A minibinder for a bacterial DUF2267 domain-containing protein

The target is a bacterial DUF2267 domain-containing protein, shown with this sequence: MDYQIFLDSVKRLQFIRTADAADAAIKAVLGILASSMNREQAEKFVSKLPEPLTIKTLRSPQARPLDITIEEFFDEIGSEFKLNTGQAKKLVDTVFRLTKDAVGEETITEVEFDMPAEVAEELEAA

The starting binder has this sequence: MTVKEIRAARRRMNKAFKAGNYEEVERIYEEAVEEVEKSGLPEESKEEYKRAFRRFLDKIKDMQQ

Modelled complex:
Amino acid sequence: MDYQIFLDSVKRLQFIRTADAADAAIKAVLGILASSMNREQAEKFVSKLPEPLTIKTLRSPQARPLDITIEEFFDEIGSEFKLNTGQAKKLVDTVFRLTKDAVGEETITEVEFDMPAEVAEELEAA
Amino acid sequence: MTVKEIRAARRRMNKAFKAGNYEEVERIYEEAVEEVEKSGLPEESKEEYKRAFRRFLDKIKDMQQ
Repeated sequence: MDYQIFLDSVKRLQFIRTADAADAAIKAVLGILASSMNREQAEKFVSKLPEPLTIKTLRSPQARPLDITIEEFFDEIGSEFKLNTGQAKKLVDTVFRLTKDAVGEETITEVEFDMPAEVAEELEAA
Repeated sequence: MTVKEIRAARRRMNKAFKAGNYEEVERIYEEAVEEVEKSGLPEESKEEYKRAFRRFLDKIKDMQQ
């Protein structure tokens, strides 16, 4: 899957208007997701994403996995991009759906074991 | 064993853990690994899912302390 497909899909959201904003939003969502896994599983996951999405740009090499609720996930995205909870959820779900298409269901199913339960449930449902 | 069943087993383990039923967590783990092994999945997939279940079990055990 080409990164342009990610950009185009996110730009269709009413509250994301430019390619630069879409790029920032995708990286922020995937940055939190990759940071919620252990490093080894995050590397496997990210290696299947299109350039320019890389482990170095998405996750600190020395960070412990984030232990967050899905509400905290939405709140962090909403705060960063000045979105209400509903808009943040739409953004996160859009990026999650694209990610599942890019990475494949088997890899997603495997990495769900390594993230907070609520994040795994949102990723599955998206 | 399907992806849906693998996800269900993960949820059952998490639910048993939240209920404090650590023996049930281990029982679900053993059942899930056996079902993966008996499945028609490619061997590489079987190994990856078994490793994923093991990582989850280990994480849960660390949290109960």

Every structure and every verdict on binding here comes from computation, and none from measurement.

The first variant combines p.Arg7Phe and p.Tyr49Phe, and it is expected to be a much weaker binder than the starting design, which remains the baseline. In the binder's first helix, Arg7 forms salt bridges with target Glu105 and Glu112 and lies against Glu124. In its third helix, Tyr49 rests on target Glu106, Thr109 and Glu110. The changes remove a positive charge and a hydroxyl group from an acidic surface. Either loss could matter, but the variant has no reliable modelled pose in which to examine them.

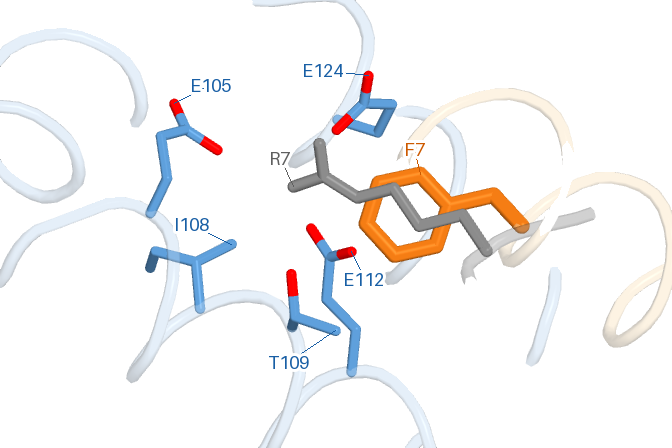
The p.Arg7Phe change near target Glu105, Glu112 and Glu124, with the old side chain in gray, the new one in orange and target residues in blue. These views use one predicted model apiece and draw its polar contacts as dashes; the text goes by what most predictions agree on, which may be fewer bonds.

With p.Val3Leu, predicted binding is about the same. Binder Val3, near the start of the first helix, touches target Glu105 and Thr109, and the longer leucine also reaches Glu106. Binder Arg7 gains a hydrogen bond to Thr109 and Tyr49 gains one to the Glu106 backbone, while binder Glu48 stops packing against target Glu110. The added contacts bring no clear advantage, and the baseline keeps valine.

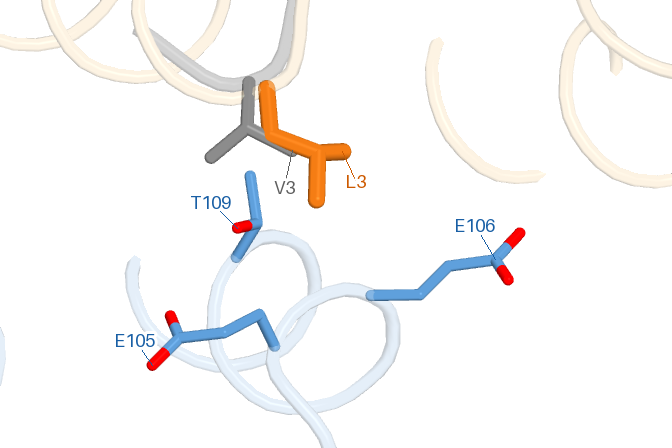
The p.Val3Leu change beside target Glu105, Glu106 and Thr109.

The change p.Lys59Arg is expected to give a stronger binder. Lys59, in the binder's third helix, donates a hydrogen bond to the backbone of target Phe113. Arginine keeps that bond and adds another to the backbone of Met115, in a target loop. Its broad guanidinium group can serve several carbonyl oxygens at once, which probably explains the gain. This variant becomes the baseline.

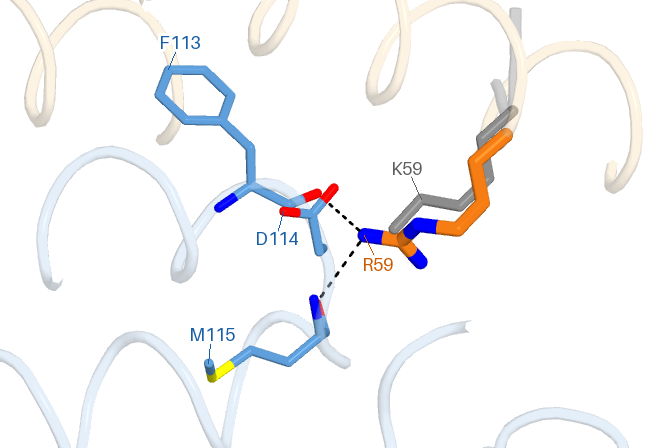
The p.Lys59Arg change beside target Phe113, Asp114 and Met115.

A weaker binder is expected from p.Ile6Val, so isoleucine stays. Ile6, in the binder's first helix, sits against target Thr109 and Phe113. Valine touches the same residues with one carbon fewer, and binder Val3 loses contact with target Glu105. The smaller side chain probably fills the space less snugly, even though its partners are unchanged.

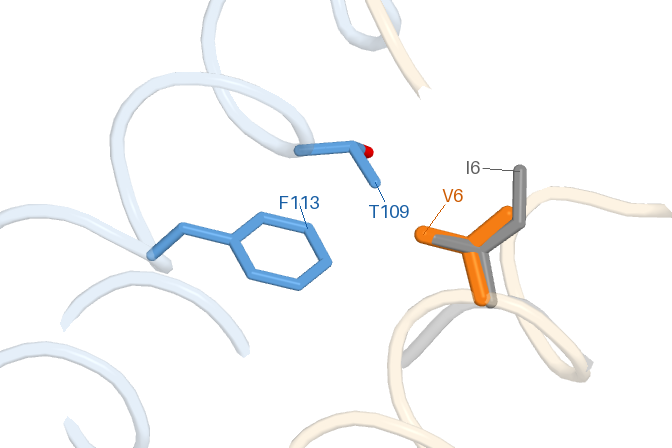
The p.Ile6Val change against target Thr109 and Phe113.

The variant p.Ser45Arg is expected to be a weaker binder than the baseline and is set aside. Ser45, in the binder's third helix, makes a hydrogen bond to target Glu106. Arginine instead lies against Glu106 and forms salt bridges with it and Glu110. Binder Tyr49 gains a hydrogen bond to the Glu106 backbone, while Val3 loses its contact with target Glu105. The new charge pairs look favorable, and the contacts do not readily explain the decline.

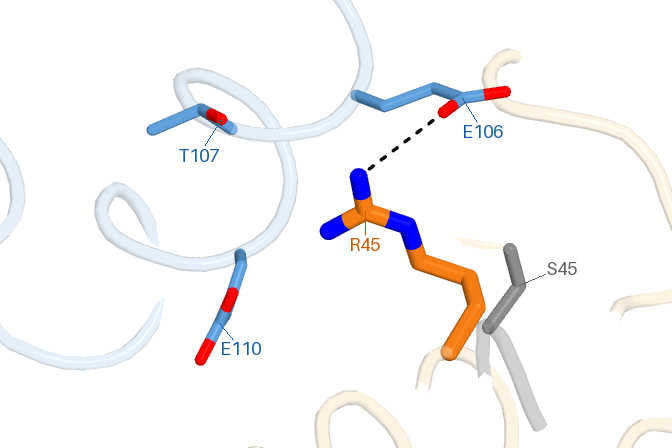
The p.Ser45Arg change near target Glu106, Thr107 and Glu110.

Together, p.Lys4Glu and p.Arg10Lys are expected to make a much weaker binder, and the baseline stands. Both positions lie in the binder's first helix. Lys4 has no consistent partner, whereas Arg10 packs against target Glu112 and Phe113 and forms salt bridges with Glu112, Glu121 and Glu124. Lysine keeps the charge but is shorter and less able to span several carboxylates. That is a plausible cause, although the variant cannot be placed on the target with confidence and the changes are not separated.

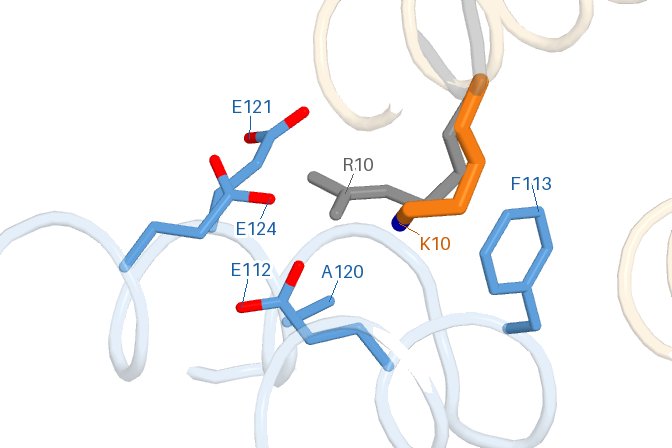
The p.Arg10Lys change among target Glu112, Phe113, Glu121 and Glu124.

Pairing p.Ile6Val with p.Glu48Tyr yields what is expected to be a far weaker binder, with no dependable pose, and neither change is kept. Valine again shortens the side chain facing target Thr109 and Phe113. Glu48, in the binder's third helix, lies close to the like charge of target Glu110, so replacing it might relieve repulsion, but tyrosine also brings a bulky ring. Since p.Ile6Val alone causes a smaller decline, the tyrosine probably adds to the harm.

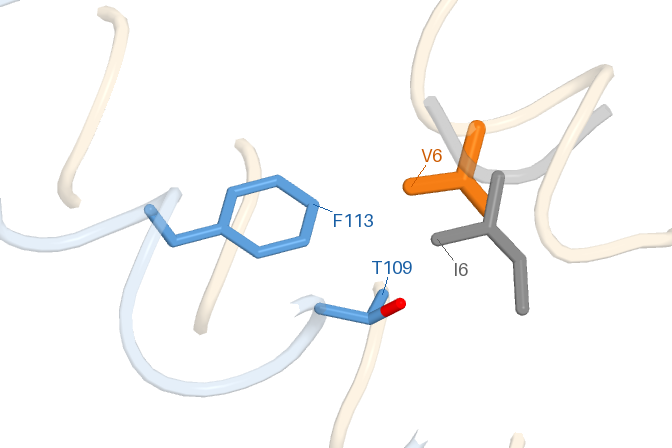
The p.Ile6Val change, made here with p.Glu48Tyr, beside target Thr109 and Phe113.

The variant carrying p.Arg10Gln and p.Tyr49Lys is expected to be a much weaker binder and is not adopted. Neutral glutamine cannot form the salt bridges that binder Arg10 makes with target Glu112, Glu121 and Glu124. Lysine at binder position 49 offers a charge suited to target Glu106 and Glu110, but gives up the ring that rests on them and on Thr109. No trustworthy pose emerges, and the loss cannot be divided between the changes.

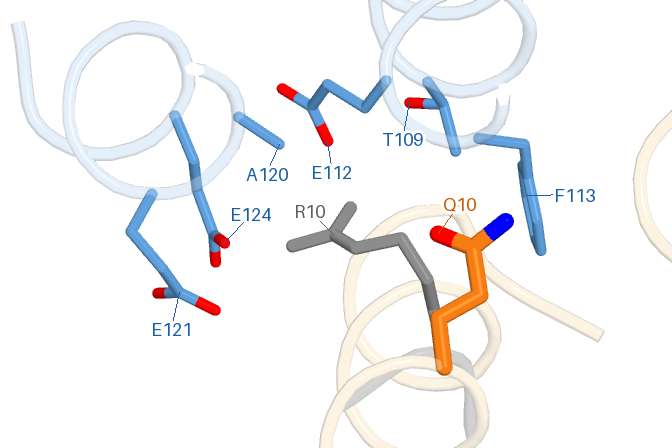
The p.Arg10Gln change, overlaid on the baseline pose, near target Glu112, Phe113, Glu121 and Glu124.

On its own, p.Tyr49Leu is expected to produce a much weaker binder. Where the binder's tyrosine covers target Glu106, Thr109 and Glu110, leucine only grazes Phe113, and binder Val3 also loses contact with Thr109. Hydrophobic character alone is evidently insufficient here. The reach and flat face of tyrosine, perhaps with its hydroxyl, seem to be needed, and the baseline retains it.

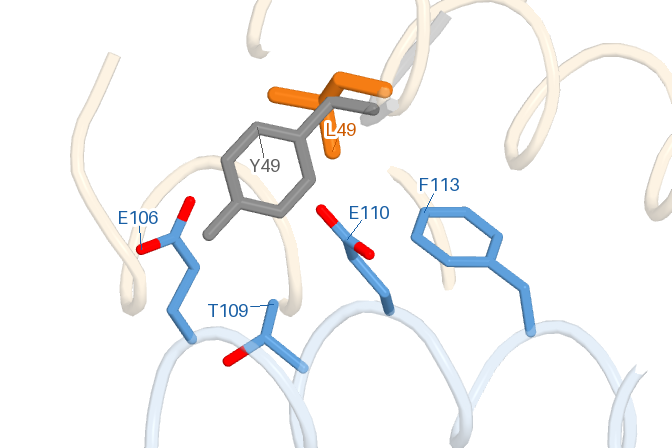
The p.Tyr49Leu change near target Glu106, Thr109, Glu110 and Phe113.

Combining p.Glu48Ala and p.Arg59Asn is expected to give a far weaker binder, so the baseline is unchanged. Alanine at binder position 48 removes the like charge beside target Glu110 but makes only faint contact with it. Asparagine at binder position 59 has no lasting partner, leaving the backbone of target Phe113 and Met115 without arginine's hydrogen bonds. Those lost bonds are a likely cause, though the alanine may contribute.

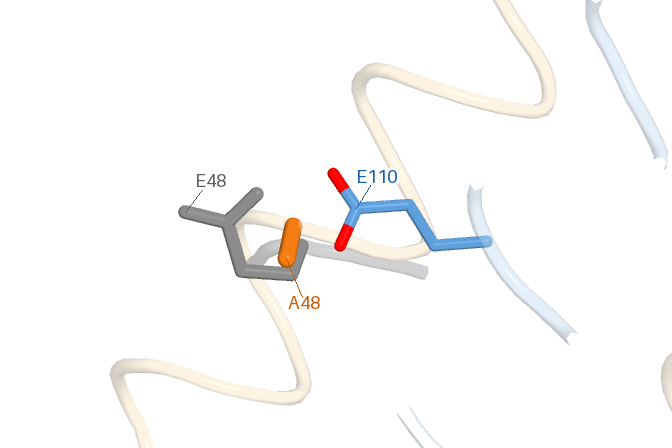
The p.Glu48Ala change beside target Glu110.

With p.Arg7Glu and p.Phe53Met, the design is expected to be a much weaker binder, and both changes are dropped. The first puts a negative charge where binder Arg7 pairs with target Glu105 and Glu112. The second replaces a ring in the binder's third helix, packed against target Phe113, with a flexible chain. Repulsion and poorer packing are both plausible, but the modelled pose is too uncertain to distinguish them.

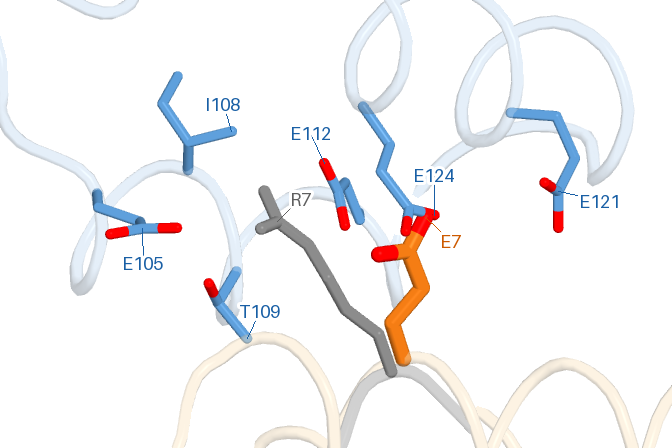
The p.Arg7Glu change, overlaid on the baseline pose, near target Glu105, Glu112 and Glu124.

A much weaker binder is expected from p.Arg59Trp. Tryptophan makes no persistent contact with the target, so the hydrogen bonds to the backbone of its Phe113 and Met115 disappear. Like asparagine, it has a donor but no positive charge or long flexible arm. Binder position 59 appears to need a charged donor that reaches the backbone, and arginine stays.

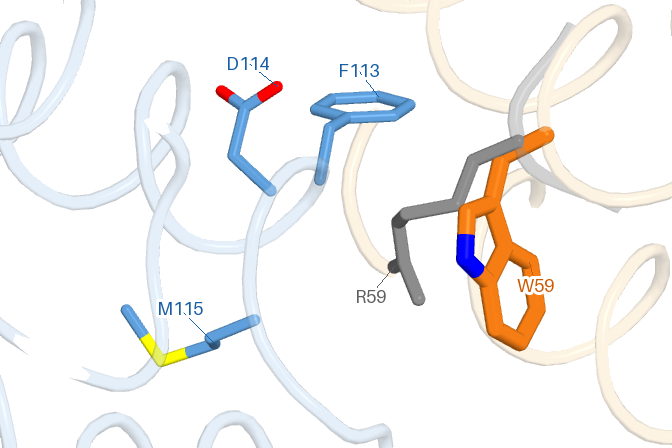
The p.Arg59Trp change near target Phe113, Asp114 and Met115.

The next variant joins p.Val3Leu and p.Ser45Arg, and it is expected to be a stronger binder, making it the new baseline. Binder Leu3 adds target Glu106 to valine's contacts with Glu105 and Thr109. Binder Arg45 trades serine's hydrogen bond for packing on Glu106, this time without salt bridges and close to the like charge of target Lys48. Elsewhere in the binder, Arg7 settles against Thr109, Tyr49 bonds to the Glu106 backbone, and Arg55 pairs with target Glu110.

Separately, one change was neutral and the other unfavorable, so the credit goes to the pair, although the leucine was first tried before Arg59 was present. Leucine may preserve the Glu105 contact that valine loses when Arg45 is introduced.

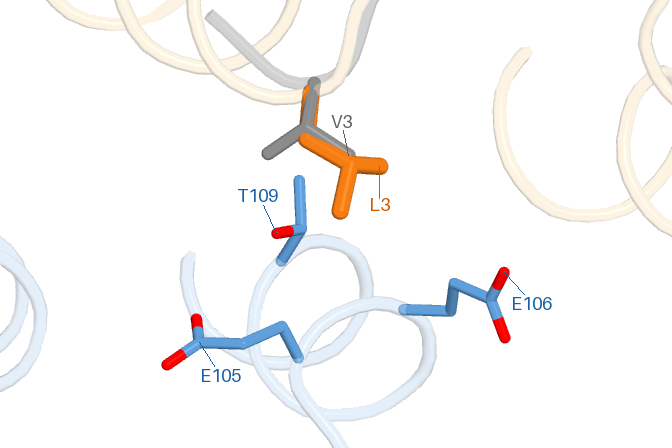
The p.Val3Leu change, made here with p.Ser45Arg, beside target Glu105, Glu106 and Thr109.

The single change p.Arg7Tyr is expected to make a much weaker binder, with no credible pose, and is not kept. In the baseline, binder Arg7 forms salt bridges with target Glu105 and Glu112, donates a hydrogen bond to Thr109 and packs against Thr109 and Glu124. Tyrosine can pack and donate a hydrogen bond, but cannot offset the acidic charges. Together with the phenylalanine and glutamate variants, this suggests that the positive charge is central.

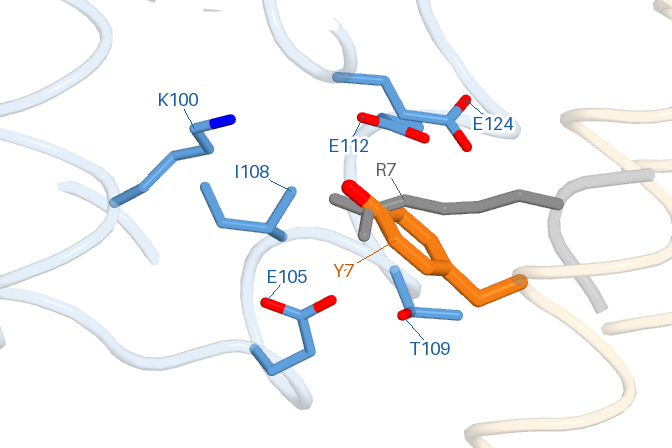
The p.Arg7Tyr change near target Glu105, Thr109, Glu112 and Glu124.

From p.Lys4Glu with p.Tyr22Ile comes a design that is expected to be a stronger binder, and it becomes the baseline. Neither position 4, in the binder's first helix, nor position 22, in its second, makes regular contact with the target before or after. Binder Arg7 stops packing on target Thr109, binder Glu48 loses a salt bridge with target Lys44, and binder Arg55 comes near that same lysine. These shifts do not explain the gain. An effect on the binder's own fold is possible, but neither change can be credited alone.

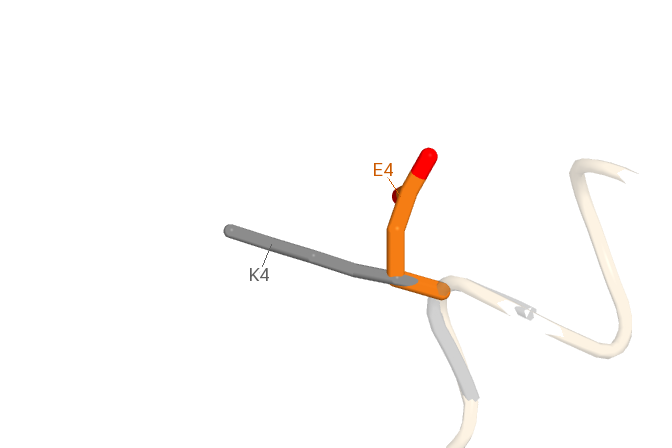
The p.Lys4Glu change, with no target residue near enough to be drawn.

Making p.Leu3Val and p.Arg10Lys together is expected to give a far weaker binder, without a reliable pose, and the baseline holds. Valine shortens the side chain lying on target Glu105, Glu106 and Thr109, while lysine replaces the arginine that bridges target Glu112 and Glu124 and rests on Phe113. Both variants with Lys10 lose a confident pose, whereas Val3 and Glu4 each occur in designs that keep one. This points to the lysine, although it is never tested alone.

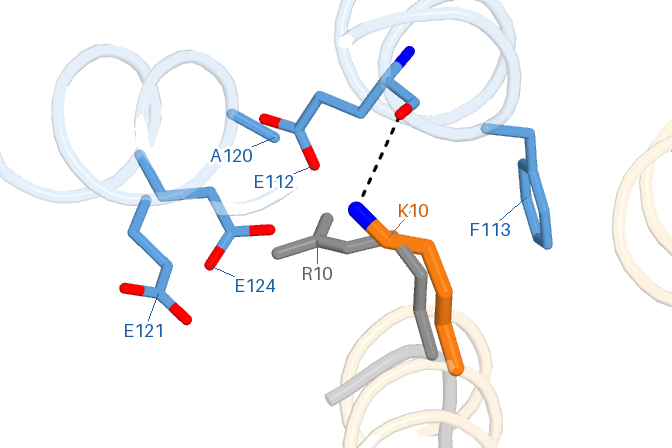
The p.Arg10Lys change, made here with p.Leu3Val, near target Glu112, Phe113 and Glu124.

The best design overall carries p.Val3Leu, p.Lys4Glu, p.Tyr22Ile, p.Ser45Arg and p.Lys59Arg. It has a confidently modelled interface and is expected to be a much stronger binder than the starting design. Its sequence is: MTLEEIRAARRRMNKAFKAGNIEEVERIYEEAVEEVEKSGLPEERKEEYKRAFRRFLDRIKDMQQ

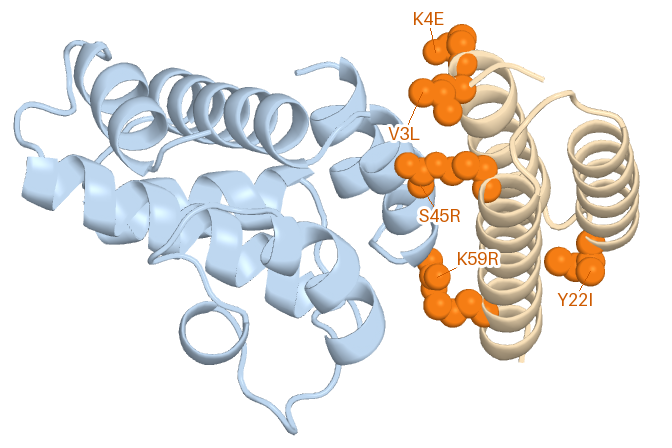
The whole final complex, with the target in pale blue, the binder in pale orange and side chains that differ from the start as orange spheres.

For this target, the predictions favor a binder that surrounds Phe113 with hydrophobic side chains and meets the neighboring acidic residues with arginines. Binder Ile6, Ala52, Phe53 and Phe56 provide the packing around Phe113, though only position 6 is varied alone, and there isoleucine is preferred to valine. Binder Arg7 and Arg10, supported by Arg11, pair with the patch formed by target Glu105, Glu112 and Glu124, while binder Arg55 pairs with target Asp114. Binder position 49 favors tyrosine across target Thr109 and Glu110, and position 59 favors arginine reaching the target backbone at Phe113. Leu3 and Arg45 are favored as a pair beside target Glu106, as are Glu4 and Ile22 away from the interface.

The predictions disfavor removing the positive charge at binder position 7 or 59, putting leucine at 49 and, less certainly, replacing Arg10 even with lysine. They also give no support to removing Glu48 merely because it lies near a like charge, or to assuming that an added salt bridge improves a design.